Side-chain substitutions in a nanobody against a cyanobacterial PIN domain protein

The target was a PIN domain-containing protein from Cyanophyceae.

Target sequence: MKGLDTNVIVRFLVRDDESQWQQADRYINQALENHQTCLINNIVLCEVAWVLRSRYKIKRDQLITILETLLNTNIFVFENSDDIAWAINQMKSGNADFSDYLIVRINQQAGCDETASFDVKLGQLSQVYRLGS

Starting nanobody, numbered sequentially along the chain: EVQVVESGGGLVQPGGSLRLSCAASGFTDLESFGSVAWYRQAPGNQHERVAIIGPLGGPKYPDSVKGRFTISRDNAKNTGYLQMNSLKSEDTAVYYCAREWMTSDSDEPYAYWGQGTQVTVSS

This is the structural model for those sequences.
Amino acid sequence: MKGLDTNVIVRFLVRDDESQWQQADRYINQALENHQTCLINNIVLCEVAWVLRSRYKIKRDQLITILETLLNTNIFVFENSDDIAWAINQMKSGNADFSDYLIVRINQQAGCDETASFDVKLGQLSQVYRLGS
Amino acid sequence: EVQVVESGGGLVQPGGSLRLSCAASGFTDLESFGSVAWYRQAPGNQHERVAIIGPLGGPKYPDSVKGRFTISRDNAKNTGYLQMNSLKSEDTAVYYCAREWMTSDSDEPYAYWGQGTQVTVSS
């Protein structure tokens, strides 16, 4: 099993740097050819989502589609695929960021009664206690 | 098996527009992340890449078509598109779609190619 850093995934997805795209794509395809998997941990996935939105201006619907495609690609392994799927589904009905939904989900799965937040967008969730209102 | 099929070619007057489509099917896991590229070949010439886009963007064009051609893709449908505006007689060629990735054994991208679609620009 191989681990992937944020920049490797971003280069694989965007191909704005031809040399780095070739290296990233080759690395991931070599793992597939050797019957290995690639781990995308929660930190990396959250950073990828942020970089695509903030640096590459990827629209929310396109970001949801890419996250779903990554989740359903067998070579990629995640810390908890159900947590990722839940967070993506919340993005379809709410306006908060992927990482915010993932935080709420991880806290709930760890046994937290609630997640405190100042964010109005998260306050719509029954799992969230909104501060400052 | 992976298949790549182009459509949308035809006869158009100078200054006109066409939209080419590149439907792909039979994907394995990673092939859905392949870059979409459009190439063209006129009789007696070598292939010229006229557009390329990575899985999420980063479109690139040579100067010969920049500002006139726009590549896009719909990842949910596994389909790439080439919007061609302000067409000139020099754009007459067979247009090919390719899905590109790297293998461990090559210094060059490997590609699945379509059969091509004819674009003819004449008055």

All structures and binding effects described here were predicted by computer, and none was measured in a laboratory.

1. The first mutant, D29G+F33T+S35R in the binder's CDR1, was predicted to bind worse than its parent, the starting design. In the parent, D29 hydrogen-bonded to target N74, S35 to target R15, and F33 filled a largely hydrophobic patch formed by target F12, L13, T69, L70, T73 and F76. The mutant could not be placed reliably on the target. Losing the aromatic ring or putting a positive charge beside target R15 could each have hurt, but the effects were not separable.

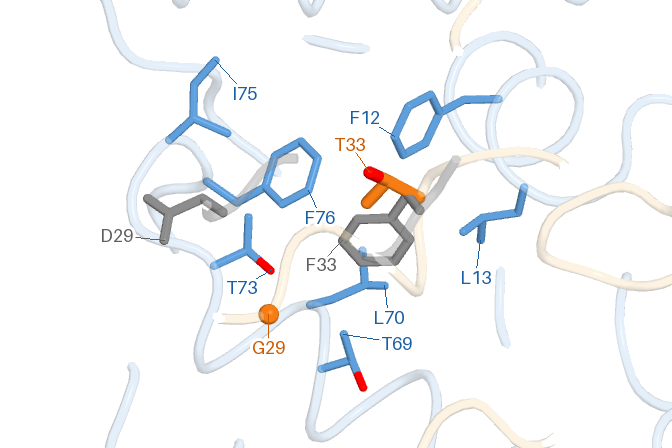
F33T and D29G laid onto the parent's pose near target F12, L13 and T73, with old side chains gray, new ones orange and target residues blue. Each close-up shows one of several predicted models, with close polar atoms joined by dashes; only those that persist from model to model count as bonds in the text.

2. With S35R+G57A, predicted binding was reduced. Binder S35 had accepted a hydrogen bond from target R15, while G57 in CDR2 only grazed target L13 and V14. Again no trustworthy pose emerged. Arginine facing arginine suggested crowding and repulsion, although the added methyl group at binder position 57 may also have contributed.

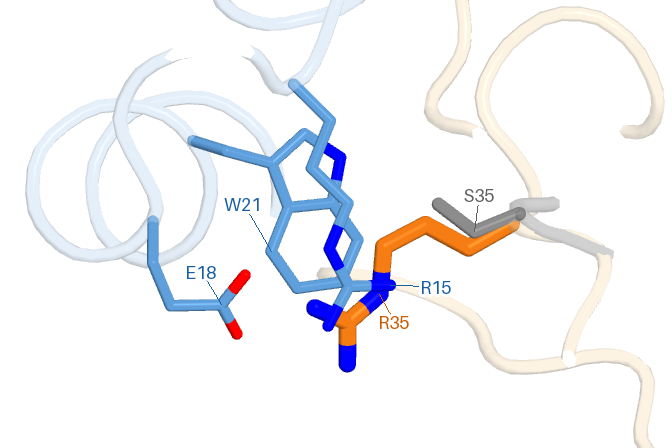
S35R laid onto the parent's pose, with target R15, E18 and W21.

3. S32R, in CDR1, was expected to be a stronger binder and became the parent. The serine had scarcely reached target T69, whereas the longer arginine lay against it, and neighboring binder F33 gained a contact with target I66. No salt bridge appeared, so the benefit probably came from covering more surface.

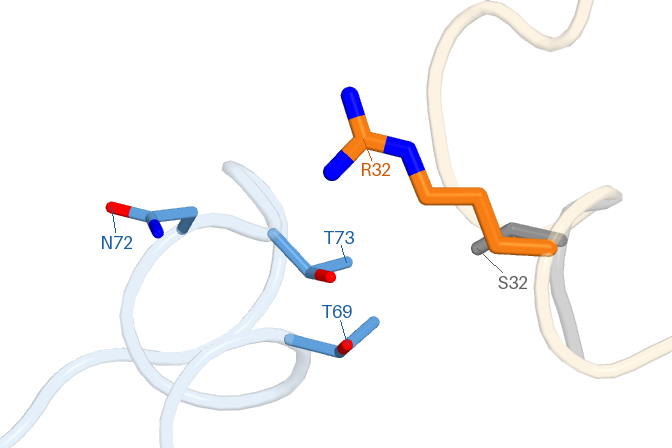
S32R beside target T69, N72 and T73.

4. L30N+S104D was far less likely to bind, by the model. In CDR1, L30 had nestled among target I28, N29, L32, I75 and F76; in CDR3, S104 had touched target Q30 and hydrogen-bonded to target E33. The mutant's placement was uncertain. Both substitutions looked chemically unsuitable, one bringing a polar amide into a greasy pocket and the other an acid next to an acid, so neither could take the blame alone.

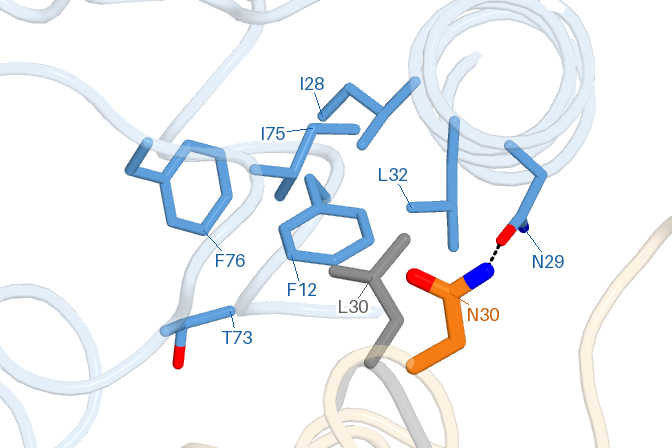
L30N among target I28, N29, L32, I75 and F76.

5. P59A, in CDR2, was inferior by the score. Neither proline nor alanine made a lasting contact with the target, so the contacts did not explain the result. Proline restricts the backbone and may have helped hold the loop in shape.

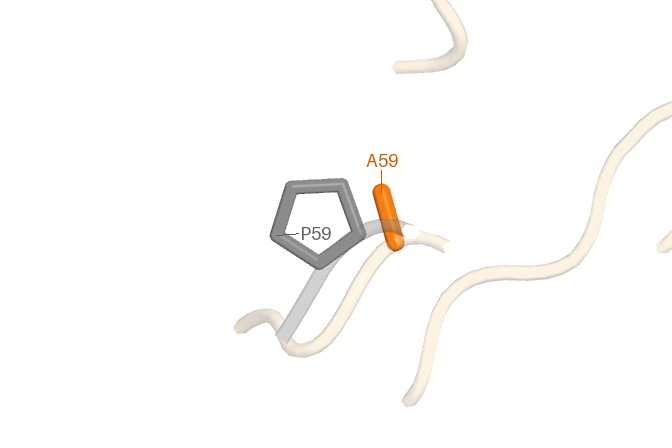
P59A, with no target residue close enough to be drawn.

6. The CDR1 mutant L30W was predicted to bind worse. Tryptophan still met target N29 and L32 but gave up leucine's contacts with target I28, I75 and F76. Elsewhere, binder K60 lost a salt bridge to target E18, and binder D105 came near the like-charged target E33. Hydrophobicity was apparently not enough: the broad, rigid ring seemed unable to sit where leucine had.

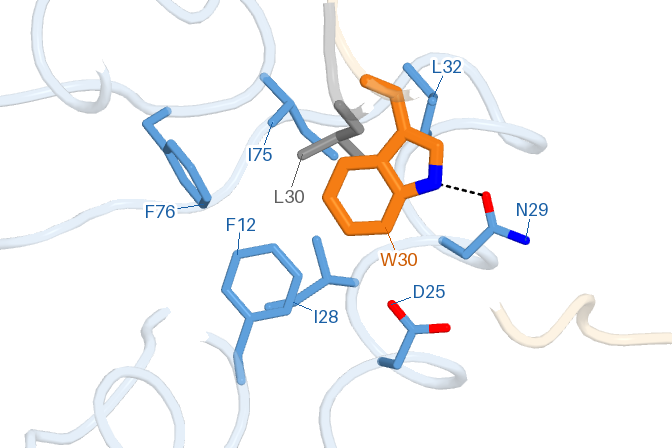
L30W with target I28, N29, L32, I75 and F76.

7. L56V, in CDR2, improved predicted binding and was carried forward. Valine preserved the backbone-to-backbone hydrogen bond with target L13 and the packing against target L13 and I66, while trading target L52 for I58. Binder L30 gained a contact with target F12, and binder F33 lost its contact with target I66. The shorter, beta-branched side chain may have fitted this surface more neatly, though the exchange of contacts gave no decisive explanation.

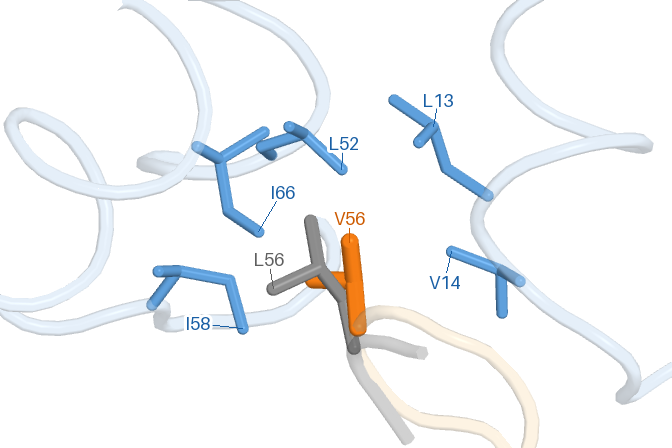
L56V among target L13, V14, L52, I58 and I66.

8. M102S, in CDR3, was expected to be a weaker binder. Methionine had stretched along a target helix, over W21, Q22, D25 and R26. Serine kept the backbone hydrogen bonds to target D25 and N29 and added a side-chain bond to D25, but the packing vanished. Binder L30 also lost touch with target F12, and binder S104 lost a backbone hydrogen bond to target E33. The new polar bond presumably could not repay the loss of buried surface.

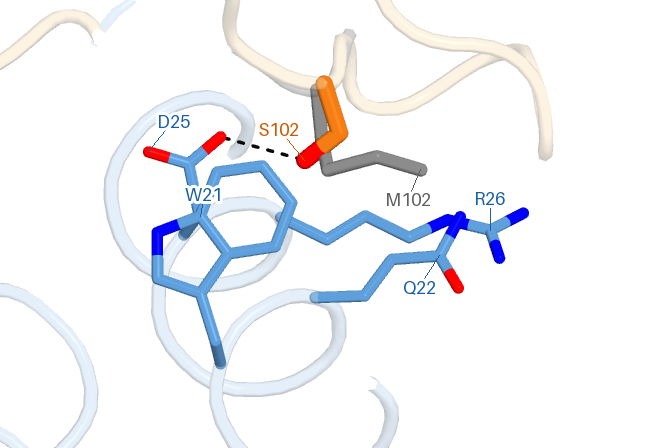
M102S against target W21, Q22, D25 and R26.

9. F33Y+P55Y+K60N, spanning CDR1 and CDR2, was superior by the score and became the parent. Binder Y33 kept the ring contacts of phenylalanine and added hydrogen bonds to target T73 and the backbone of target T69. Binder Y55 still leaned on target L13, as proline had, but also bonded to target T69 and formed a backbone-to-backbone hydrogen bond with L13, plausibly through the amide hydrogen that proline lacks. Binder N60 gave up lysine's salt bridge with target E18 and its bond to the backbone of target R15. Meanwhile binder V56 reached target V14, and binder L30 slipped away from target F12 and F76. The tyrosines were the likelier source of the gain, but no substitution was tested alone.

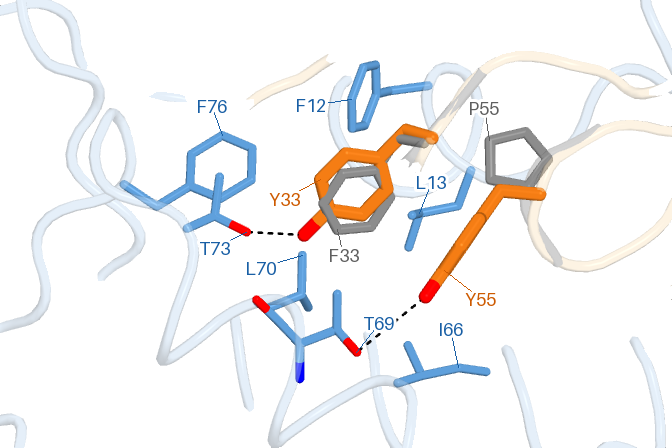
F33Y and P55Y with target F12, L13, T69, L70 and T73.

10. Predicted binding was greatly reduced by Y33F+I52V+G54R. Binder F33 kept the ring packing without tyrosine's hydrogen bonds, and in CDR2 the smaller V52 lost isoleucine's contact with target R15. Binder R54, replacing a glycine that had only brushed the target, formed a salt bridge with target E18 and bonded to the backbone of target R15, but also brought its charge close to that arginine. Hydrogen bonds from binder D29 to target N74 and binder S106 to target R26 disappeared. Disturbed surroundings for target R15 were a plausible cause, and the new contacts did not compensate.

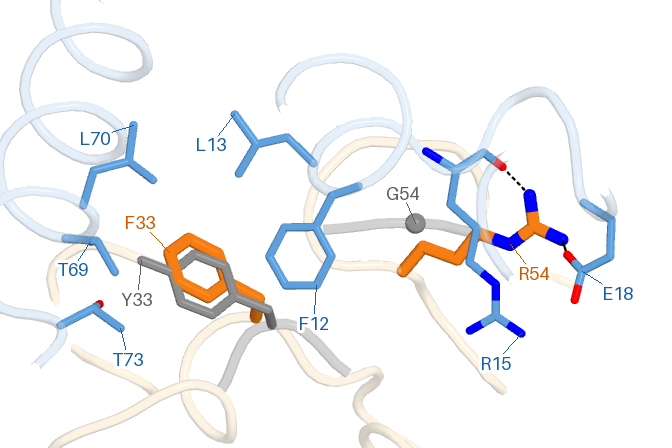
Y33F and G54R with target L13, R15, E18, T69 and T73.

11. On its own, D29G was less likely to bind, by the model. The aspartate had rested against target T73 and N74 and hydrogen-bonded to the backbone of target N74 and I75; glycine managed only a glancing contact with target L32. Binder L30 and S35 also lost packing against target I75 and R15, respectively. In this parent, the aspartate seemed to fasten the edge of CDR1 to a target loop.

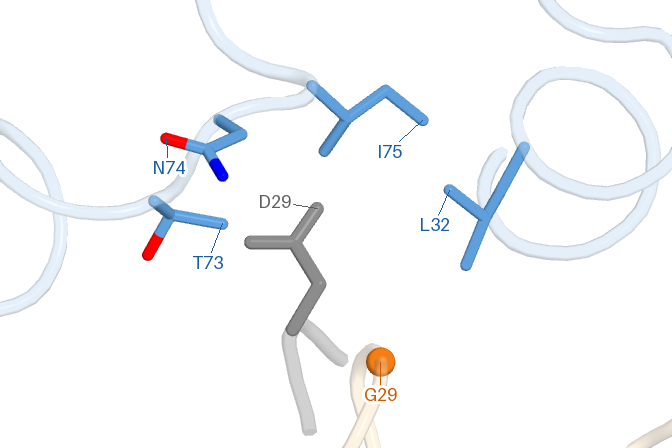
D29G near target L32, T73, N74 and I75.

12. E31R+N60K was predicted to bind better and became the parent. In CDR1, E31 had made no stable contact, whereas R31 hydrogen-bonded to target N29. The restored CDR2 lysine lay against target D16 and bonded to its backbone, where asparagine had held nothing. Binder L30 exchanged target I75 for F12, and binder D29 let go of target T73 and I75. Both long side chains put idle positions to work, and either could have supplied the gain.

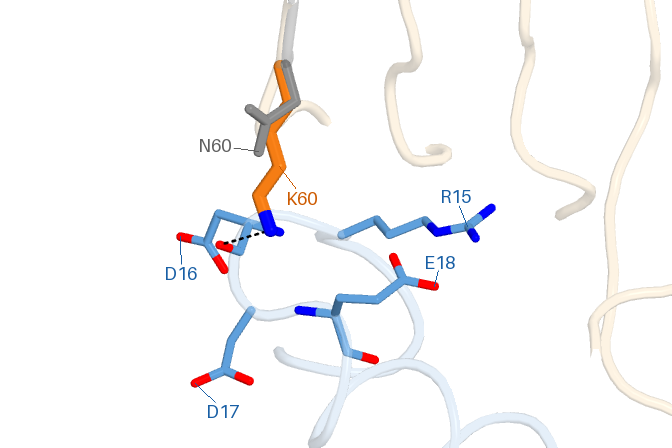
N60K beside target R15, D16, D17 and E18.

13. D29G+Y33F left predicted binding essentially unchanged, and the parent was retained. Glycine lost the bond to the backbone of target N74, and phenylalanine lost those to target T69, L70 and T73 while keeping the ring contacts. However, binder R32 now bonded to target T73 and the backbone of target N72, and binder L30 reached target F76. These contacts may have offset the losses, suggesting that the value of D29 depended on its neighbors and that the hydroxyl of Y33 was dispensable here.

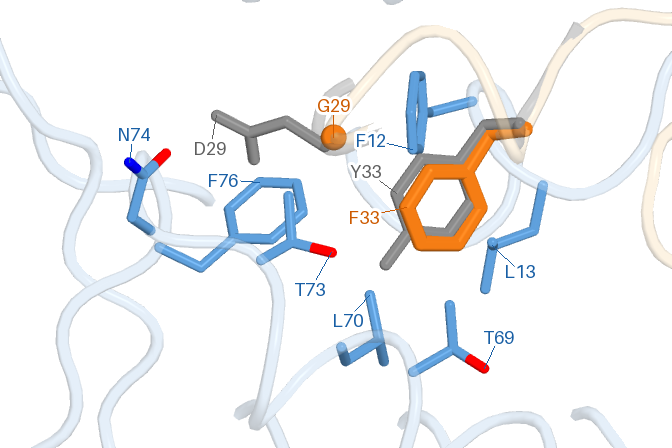
Y33F and D29G with target F12, T69, L70, T73 and N74.

14. G57M was expected to be a much weaker binder. This CDR2 glycine had sat just within reach of target L13, V14 and R15, and the mutant had no dependable pose. Most likely there was no room for a side chain, or the loop needed a backbone shape that favors glycine. Either reading fitted the earlier mutant containing G57A.

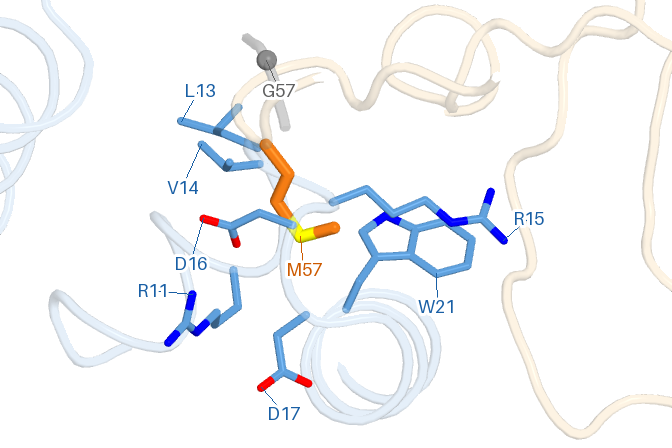
G57M laid onto the parent's pose, with target L13, V14, R15 and D16.

15. The CDR1 mutant S35E was far inferior by the score. Serine had hydrogen-bonded to target R15, and although glutamate offered a complementary charge, the complex could not be modelled with confidence. Since the mutants with arginine here had also fared poorly, size was probably the constraint. Binder E100 already paired with target R15, so another acid may have added repulsion as well.

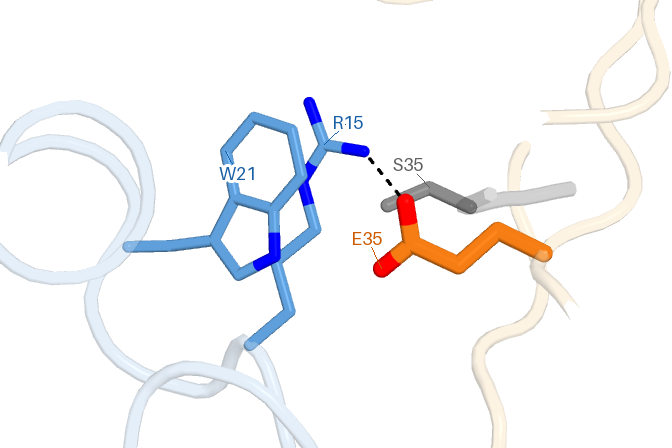
S35E beside target R15 and W21.

16. D29H reduced predicted binding. Histidine still hydrogen-bonded to target N74, but no longer to its backbone. Binder L30 shifted from target F12 to I75, and binder K60 gained a salt bridge with target E18. A compact carboxylate may have suited the backbone of this target loop better than a bulkier ring, though the mixed contact changes left the cause uncertain.

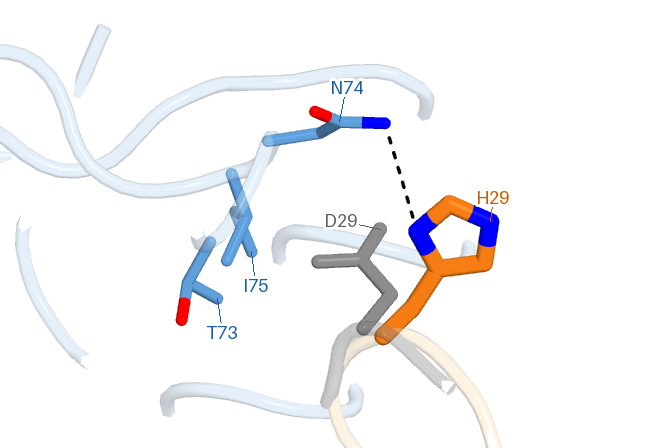
D29H near target T73, N74 and I75.

17. L30R was predicted to bind worse. Arginine formed a salt bridge with target D25 and a hydrogen bond with target N29, but abandoned leucine's contacts with target F12, I28 and L32, and binder R31 lost its own bond to N29. Polar contacts at the rim seemed a poor exchange for filling the pocket, consistent with the tryptophan and asparagine mutants.

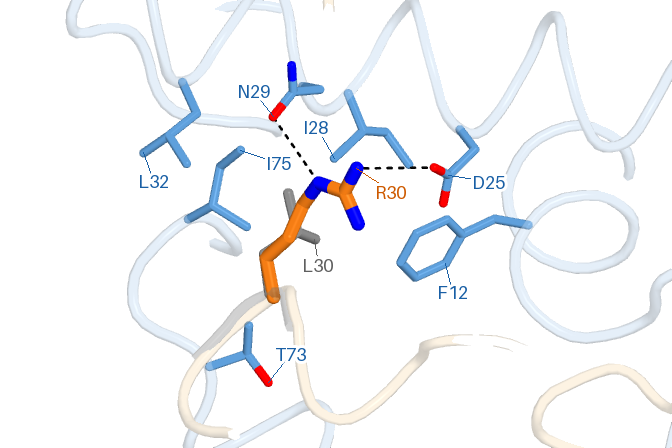
L30R with target F12, D25, I28, N29 and L32.

The best design overall was mutant 12, which carried E31R+S32R+F33Y+P55Y+L56V relative to the start. It was predicted to bind far better than the starting nanobody, and its interface was modelled with confidence.

Final sequence: EVQVVESGGGLVQPGGSLRLSCAASGFTDLRRYGSVAWYRQAPGNQHERVAIIGYVGGPKYPDSVKGRFTISRDNAKNTGYLQMNSLKSEDTAVYYCAREWMTSDSDEPYAYWGQGTQVTVSS

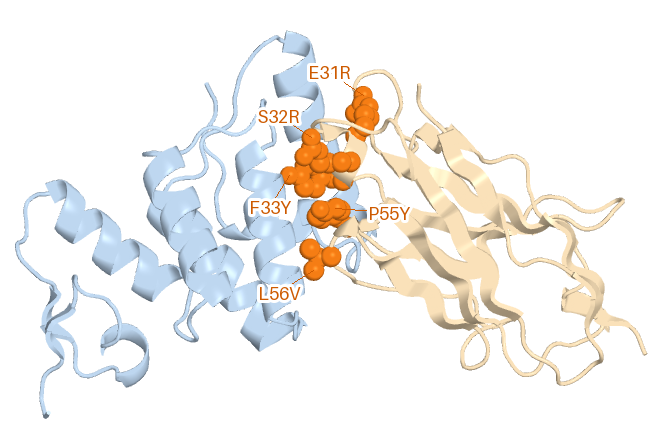
The whole final complex, with the target pale blue, the binder pale orange and the side chains that differ from the start as orange spheres.

Taken together, the predictions favored a binder with well-fitted hydrophobic anchors: leucine at 30 in the pocket around target I28 and L32, an aromatic ring at 33 over target F12, L13 and L70, valine at 56 against target L13 and I66, and methionine at 102 along the target helix bearing W21. Around these they favored arginine at binder position 32, proline at 59 and, depending on context, aspartate at 29. Binder R31, Y55 and K60 supplied hydrogen bonds, though their support came only from combined substitutions.

Near target R15, the predictions favored keeping the binder's small S35, G54 and G57, with I52 and E100 holding the arginine, although G54 and I52 were never changed alone and E100 was never varied. They argued against long or charged replacements at those small positions, against an oversized ring at binder position 30, and against giving up hydrophobic packing for an extra hydrogen bond or salt bridge.